Biochemist: How does a nanobody grip a site that mixes exposed backbone, hydrophobic side chains and an acidic helix end? Every polar group it covers gives up water and needs a new partner. The target is a helix-turn-helix transcriptional regulator from Streptomyces, possibly just one domain of it.

Target sequence: MRTRPSPPPGLIYIGDTASGPGIASRLGITPGTVRKWRMKGRGPQTFKVGGRVVAREHAVAEYIAAQERA

Starting nanobody: QVQLVESGGGSVQAGGSLRLSCAASGSIDDILLMAWFRQAPGKGREGVAVILANGSPYDAVKGRFTISQDNAKNTLYLQMNSLKPEDTAMYYCAASKRPVSLERIFKPKYYKYWGQGTQVTVSS

In silico complex, binder last:
């Protein structure tokens, strides 16, 4: 069974879905590294929806832009 | 904190091949990008190839240069084929611990760590 629910509009999961790259791919890292970063308070802001970790799509873009300016 | 040492440069005739290596050491666990840049006399540094921490490669010299890395290692490679005199430059290994958008990964300003460079000279 390969059903992957789409994230709510404007949100992305840690891993890739049919709707596009997830948090990990956008940052150029693995899903495991995203989870490790969450535990250490590093990375874009995340939260849970329905037991799954998500980020707002623009929050990931803003995080990258902020790191580029630093 | 991060030390990068390039090797493998040299002189070669047009049409030839070279493989560059870059050994990374120090505080390297949090490197997110590694890249090859080059600088020809009188020009700025330009990006040649980038590899992301998840292994995704990107190249600027389509079809001729291939970036790769050792699975267990902190060694970055650049395979250069079909070399042309215009490829003559000092080649630098670079690394970043910060994420960079895909449209900016070839810009040198986003890389904090640099090697000393290795010269590649291609004669006709």
């Amino acid at each position: 069974m390969r059903t992957r629910p789409s994230p709510p509009p404007g949100l992305i999961y840690i891993g890739d879905t049919a709707s596009g790259p997830g948090i990990a791919s956008r940052l150029g890292i693995t899903p495991g590294t995203v989870r490790k970063w969450r535990m250490k308070g590093r990375g874009p802001q995340t939260f849970k929806v329905g037991g799954r970790v998500v980020a707002r799509e623009h929050a990931v873009a803003e995080y990258i832009a902020a790191q580029e300016r630093a | 904190q991060v030390q990068l040492v390039e090797s493998g440069g040299g002189s070669v005739q047009a049409g030839g091949s070279l493989r560059l290596s870059c050994a990374a050491s120090g505080s390297i666990d949090d490197i997110l990008l590694m890249a090859w840049f080059r600088q020809a006399p009188g020009k700025g540094r330009e990006g040649v190839a980038v590899i992301l921490a998840n292994g995704s490669p990107y190249d600027a010299v389509k079809g001729r240069f291939t970036i790769s890395q050792d699975n267990a290692k902190n060694t970055l490679y650049l395979q250069m084929n079909s070399l042309k005199p215009e490829d003559t430059a000092m080649y630098y290994c670079a690394a970043s611990k910060r994420p960079v958008s895909l449209e900016r990964i070839f810009k040198p300003k986003y890389y904090k760590y640099w090697g000393q460079g290795t010269q590649v000279t291609v004669s006709s």

Structural biologist: All the structures and binding effects here are inferred by computation, not observed. Numbering is sequential along each chain, with no antibody scheme. Initially, the binder's CDR1 rests on target Trp37, CDR2 meets the loop at Gly28 and Ile29, and CDR3 lies against Gln67, Glu68 and Ala70. Each design is compared with its parent sequence, the best so far.

Biochemist: What does N54L do in CDR2?

Structural biologist: It is computed to be strongly unfavorable. Binder Asn54 packs against target Gly28 and Ile29 and makes a backbone-to-backbone hydrogen bond with Gly28. With leucine, no reliable complex emerges. Leucine has the same backbone groups, so the side chain presumably matters, perhaps because asparagine suits a tight turn beside a polar backbone.

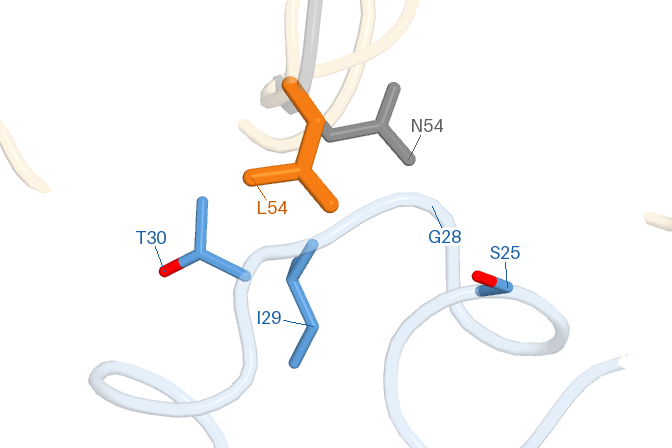
N54L overlaid on the parent pose near Ser25, Gly28, Ile29 and Thr30, with the old side chain gray, the new one orange and target residues blue. These views use one predicted model apiece and draw its polar contacts as dashes; the description keeps to bonds found in a majority of the models.

Biochemist: How about D30P+L32D+V100W?

Structural biologist: The calculation heavily disfavors it, and the binder has no dependable placement. Binder Asp30 has no persistent contact in the parent, Leu32 leans on target Trp37, and Val100 grazes Ile64 and Glu68. A carboxylate is a poor substitute for leucine against an indole ring, and tryptophan may crowd the helix, but the effects cannot be separated.

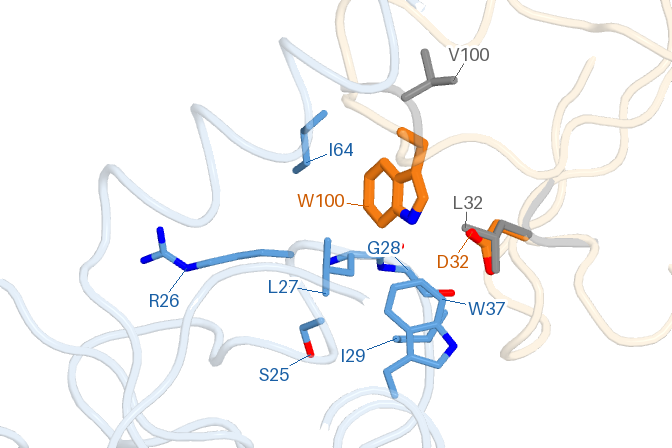
V100W and L32D overlaid on the parent pose, with target residues including Leu27, Trp37 and Ile64.

Biochemist: And S56R+R98L, across CDR2 and CDR3?

Structural biologist: That design is far inferior by the score. Binder Ser56 makes no regular contact, whereas Arg98 lies along target Gln67 and Ala70 and hydrogen-bonds to the Ala70 backbone. Leucine cannot supply that side-chain bond, which might be why the pose becomes uncertain, though two things change at once.

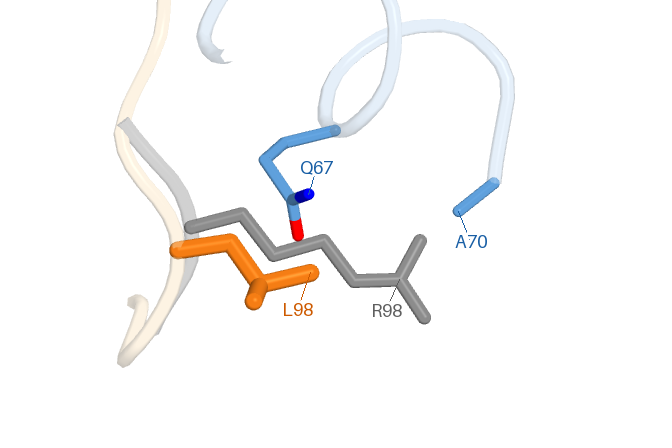
R98L beside target Gln67 and Ala70.

Biochemist: What comes of P57T+P99V+S101A?

Structural biologist: It is favored by the calculation and becomes the parent sequence. Binder Pro99 packs only against target Gln67, but Val99 also reaches Trp37 and Ile64, a hydrophobic patch that plausibly suits its branched side chain. Ala101 gives up serine's side-chain hydrogen bond to Glu68 while keeping the backbone one, and Arg98 gains a bond to the Gln67 backbone. Position 57 stays off the target. Better packing is a reasonable explanation, but the credit belongs to the set.

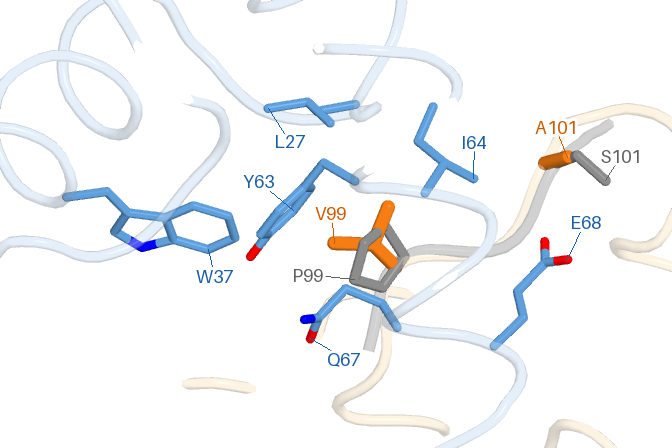
P99V and S101A among target Leu27, Trp37, Tyr63, Ile64, Gln67 and Glu68.

Biochemist: What happens with N54F?

Structural biologist: It is sharply disfavored by the calculation. The binder's Asn54 contacts with target Gly28 and Ile29 give way to an unsettled complex. Both leucine and phenylalanine fare badly here, suggesting that this loop has little use for added hydrophobic bulk.

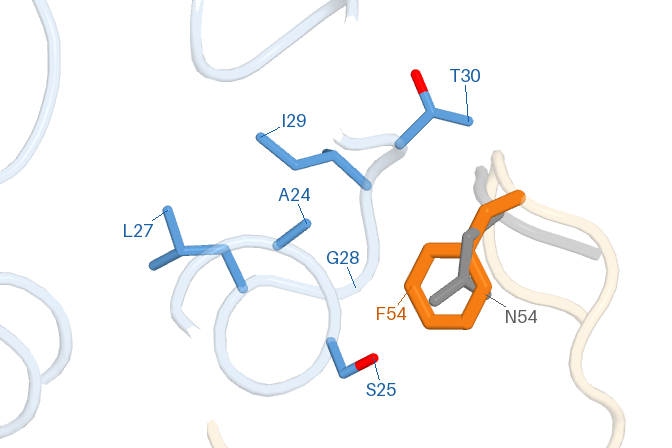
N54F overlaid on the parent pose near target Ser25, Gly28, Ile29 and Thr30.

Biochemist: And its neighbor, with A53K?

Structural biologist: That is inferior by the score, though less drastically. Binder Lys53 keeps alanine's backbone hydrogen bond with target Gly28 and adds packing on Ile29, so the contacts alone do not explain the decline. A flexible, charged chain with no acidic partner may cost more than its packing returns.

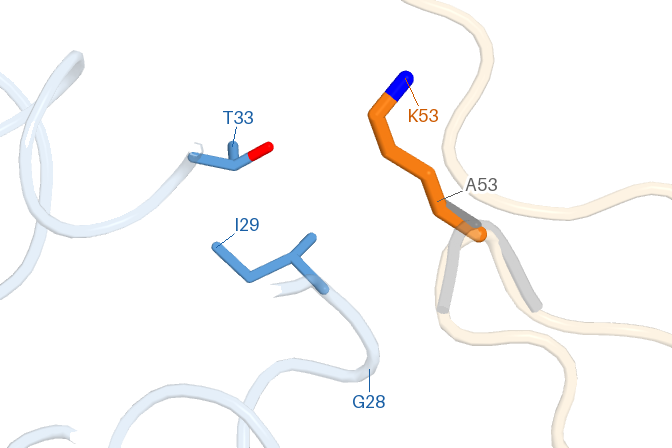
A53K beside target Gly28, Ile29 and Thr33.

Biochemist: How does R104D fare in CDR3?

Structural biologist: The substitution is computed to be very unfavorable. Binder Arg104 packs against target Glu68 and forms a salt bridge with it. Aspartate is shorter and carries the same charge as Glu68, so attraction probably turns to repulsion. No convincing pose remains.

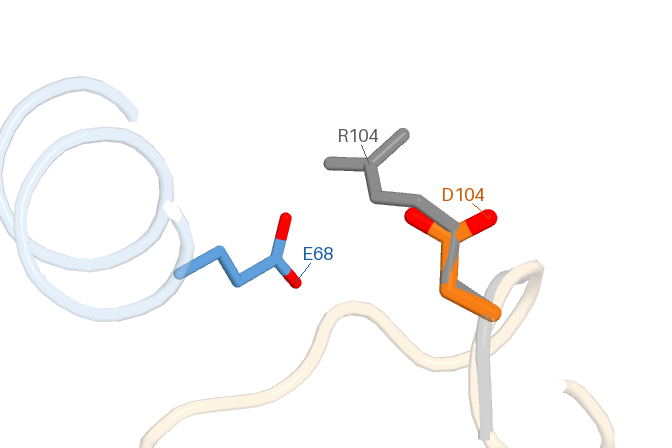
R104D overlaid on the parent pose beside target Glu68.

Biochemist: What about N54Y+K97W+Y110K?

Structural biologist: By the score it is greatly inferior, with no trustworthy arrangement of the two chains. On the binder, Asn54 again yields to a large residue at the target's Gly28 loop, Lys97 only brushes target Arg42, and Tyr110 takes away a ring that rests on Glu68. The earlier results at position 54 could account for this, so we learn little about the other two.

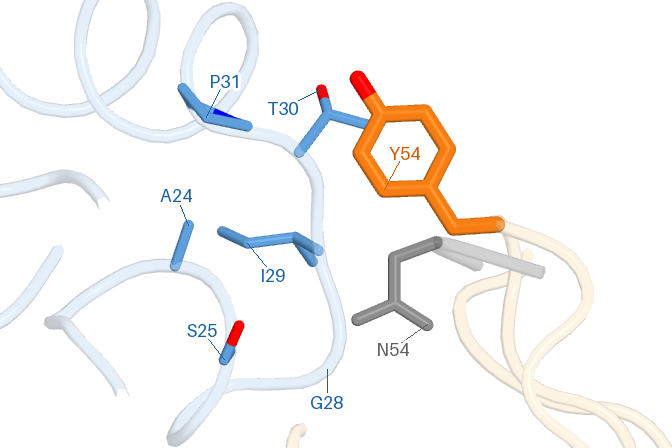
N54Y overlaid on the parent pose near target Ser25, Gly28, Ile29, Thr30 and Pro31.

Biochemist: Where does R98M+R104V land?

Structural biologist: It is strongly disfavored by the calculation. In the parent, binder Arg98 hydrogen-bonds to the backbone of target Gln67 and Ala70, and Arg104 pairs with Glu68. Methionine and valine offer neither charge nor side-chain donors to this oxygen-rich region, a likely reason that the model cannot place the binder securely.

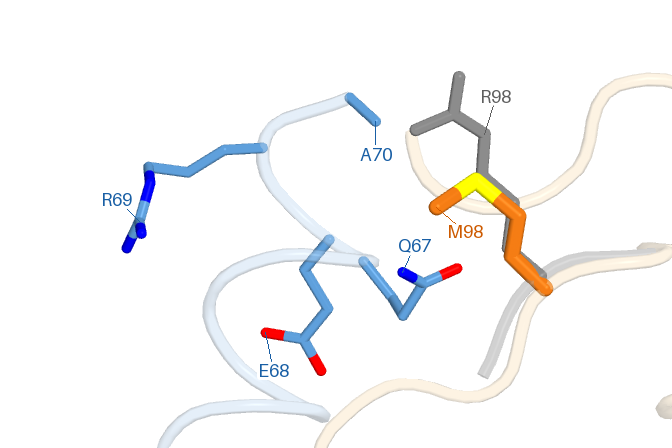
R98M overlaid on the parent pose near target Gln67, Glu68, Arg69 and Ala70.

Biochemist: And R104Y alone?

Structural biologist: It too is computed to be highly unfavorable, leaving the pose in doubt. Tyrosine could in principle pack on target Glu68 and donate a hydrogen bond, but it cannot replace binder Arg104's salt bridge. Since a neutral residue fails as well as an acidic one, losing the positive charge seems to be damaging in itself.

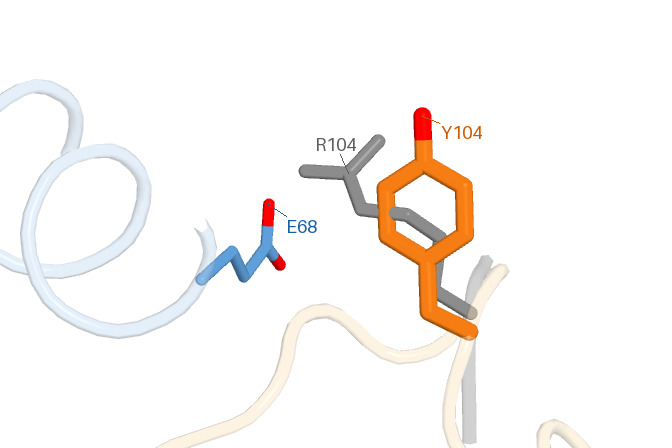
R104Y beside target Glu68.

Biochemist: What is the result for S56R+I105V?

Structural biologist: This pair is superior by the score and is carried into the parent sequence. Neither binder position holds a steady target contact before or after, so the contacts offer no explanation. Its tolerance of Arg56 does suggest that R98L was the trouble in the earlier pair, although the background differs.

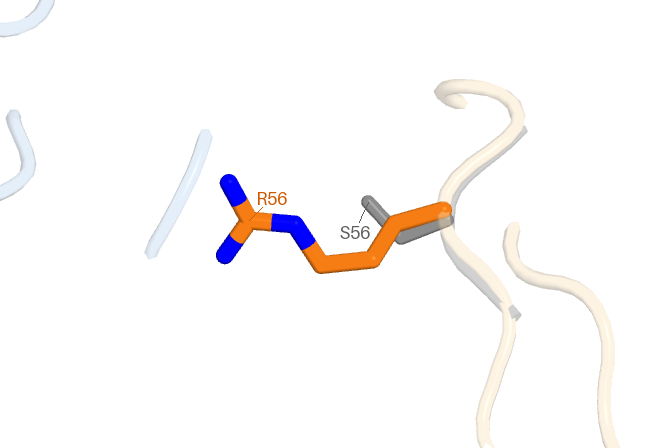
S56R, with no target residue close enough to be drawn.

Biochemist: How does V99L+A101S+R104F compare?

Structural biologist: The calculation disfavors it by a wide margin and finds no reliable pose. Binder Val99 now nestles among target Trp37, Tyr63, Ile64 and Gln67, where leucine might fit differently. Position 101, whose backbone bonds to Glu68, merely returns to its original serine. Phenylalanine removes the Arg104 salt bridge, the likeliest cause given the single substitutions there, so Leu99 cannot be judged separately.

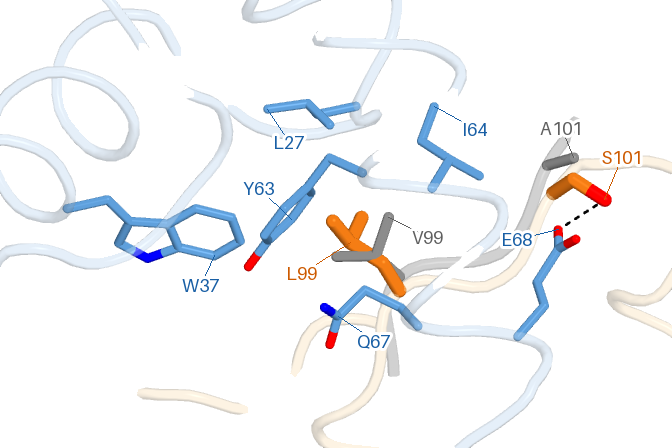
V99L and A101S among target Leu27, Trp37, Tyr63, Ile64, Gln67 and Glu68.

Biochemist: What does S96R do, near the start of CDR3?

Structural biologist: It is computed to be strongly favorable and joins the parent sequence. Binder Ser96 has no lasting contact, but arginine reaches the backbone of target Gln67 and hydrogen-bonds to it. Carbonyls at a helix's C-terminal end often lack partners, which may make a long cationic donor especially suitable.

The neighbors adjust as well. Binder Arg98 loses its hydrogen bonds to the backbone of Gln67, Glu68 and Ala70 and packs on Ala70 instead, while Val99 gains packing on Leu27 and a backbone hydrogen bond to Gln67. This one substitution appears to reseat the loop.

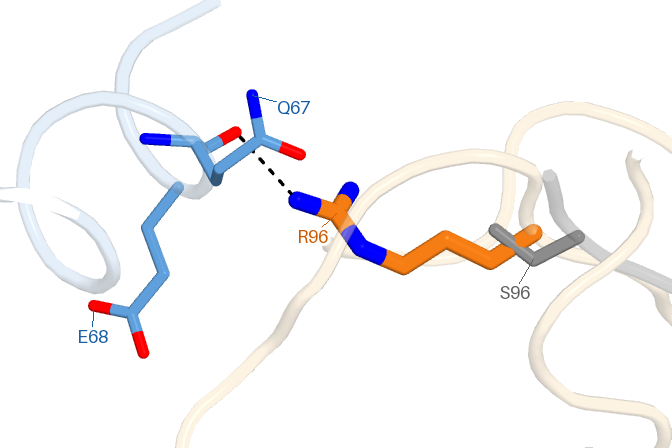
S96R beside target Gln67 and Glu68.

Biochemist: And R98Y+A101V?

Structural biologist: That design is much inferior by the score, and its binding mode is unresolved. Binder Arg98 packs along target Gln67 and Ala70, and Ala101 sits close enough to bond to Glu68 through its backbone. A rigid ring may not follow arginine's path, or valine may crowd that approach. Either could be responsible.

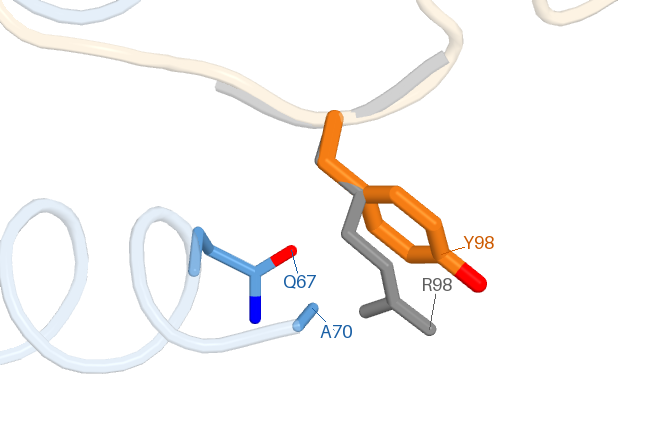
R98Y beside target Gln67 and Ala70.

Biochemist: What about L32F+L52G+R98E?

Structural biologist: It is computed to be severely unfavorable, with no credible pose. All three patches change. Phenylalanine enlarges binder Leu32 against target Trp37, glycine removes the Leu52 side chain from Gly28, and glutamate reverses Arg98's charge beside Gln67 and Ala70. Each is a plausible liability, but none is tested alone.

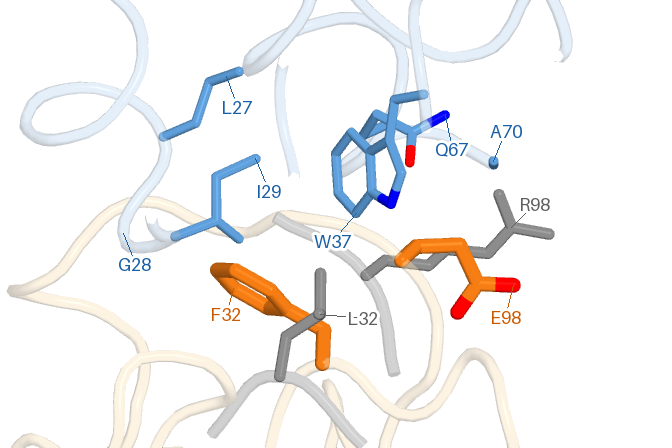
L32F and R98E with target Leu27, Gly28, Ile29, Trp37, Gln67 and Ala70.

Biochemist: How does R96T+L102I+Y110F turn out?

Structural biologist: It is strongly disfavored by the calculation, although a complex is still modelled. Binder Thr96 loses arginine's bond to the target Gln67 backbone. Ile102 skims Ser25 and Arg26 just as leucine does, and Phe110 packs on Glu68 like tyrosine.

Elsewhere, binder Arg98 leaves its packing on Ala70 and again bonds to the Gln67 and Glu68 backbone, Val99 loses Leu27 and Tyr63, and Ala53 picks up Ile29. Much of this reverses the effect of S96R, which points to the loss of Arg96 without proving it.

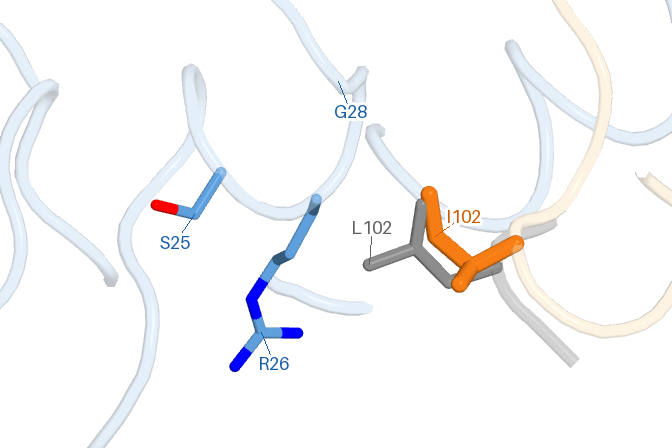
L102I near target Ser25, Arg26 and Gly28.

Biochemist: Which design is best overall?

Structural biologist: The one carrying S56R+P57T+S96R+P99V+S101A+I105V. It is far superior to the start by the score, and its interface is predicted with confidence.

Final sequence: QVQLVESGGGSVQAGGSLRLSCAASGSIDDILLMAWFRQAPGKGREGVAVILANGRTYDAVKGRFTISQDNAKNTLYLQMNSLKPEDTAMYYCAARKRVVALERVFKPKYYKYWGQGTQVTVSS

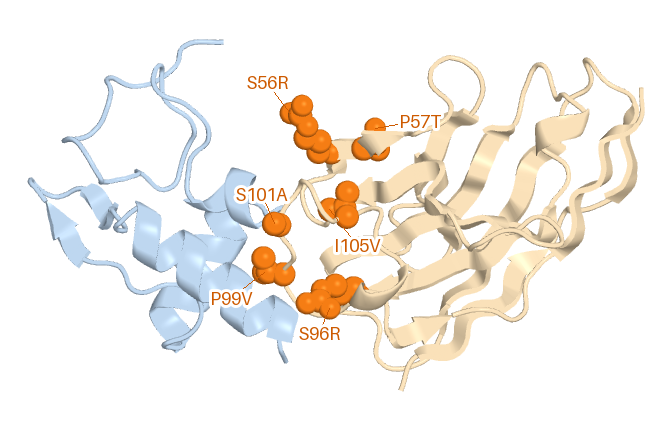
The final complex, with the target pale blue, the binder pale orange and side chains that differ from the start as orange spheres.

Biochemist: So what does this target want from a binder?

Structural biologist: At the target's helix end, the predictions favor long, positively charged side chains: binder Arg96 for the Gln67 backbone and Arg104 for Glu68. Arg98 along Gln67 and Ala70 also looks worth keeping, though it is only ever replaced in combinations. The best design fills the patch of Leu27, Trp37, Tyr63 and Ile64 with a compact, hydrophobic Val99, and has Leu32 on Trp37. Around Glu68 it places Val100, Tyr110 and a small Ala101 that bonds through its backbone.

At the target's Gly28 loop, the predictions favor a small Ala53 and a polar Asn54, both pairing backbone to backbone, with Leu52 packed alongside. They argue against large hydrophobic residues at binder position 54, lysine at 53, and giving up the positive charge at 104 or, probably, at 96.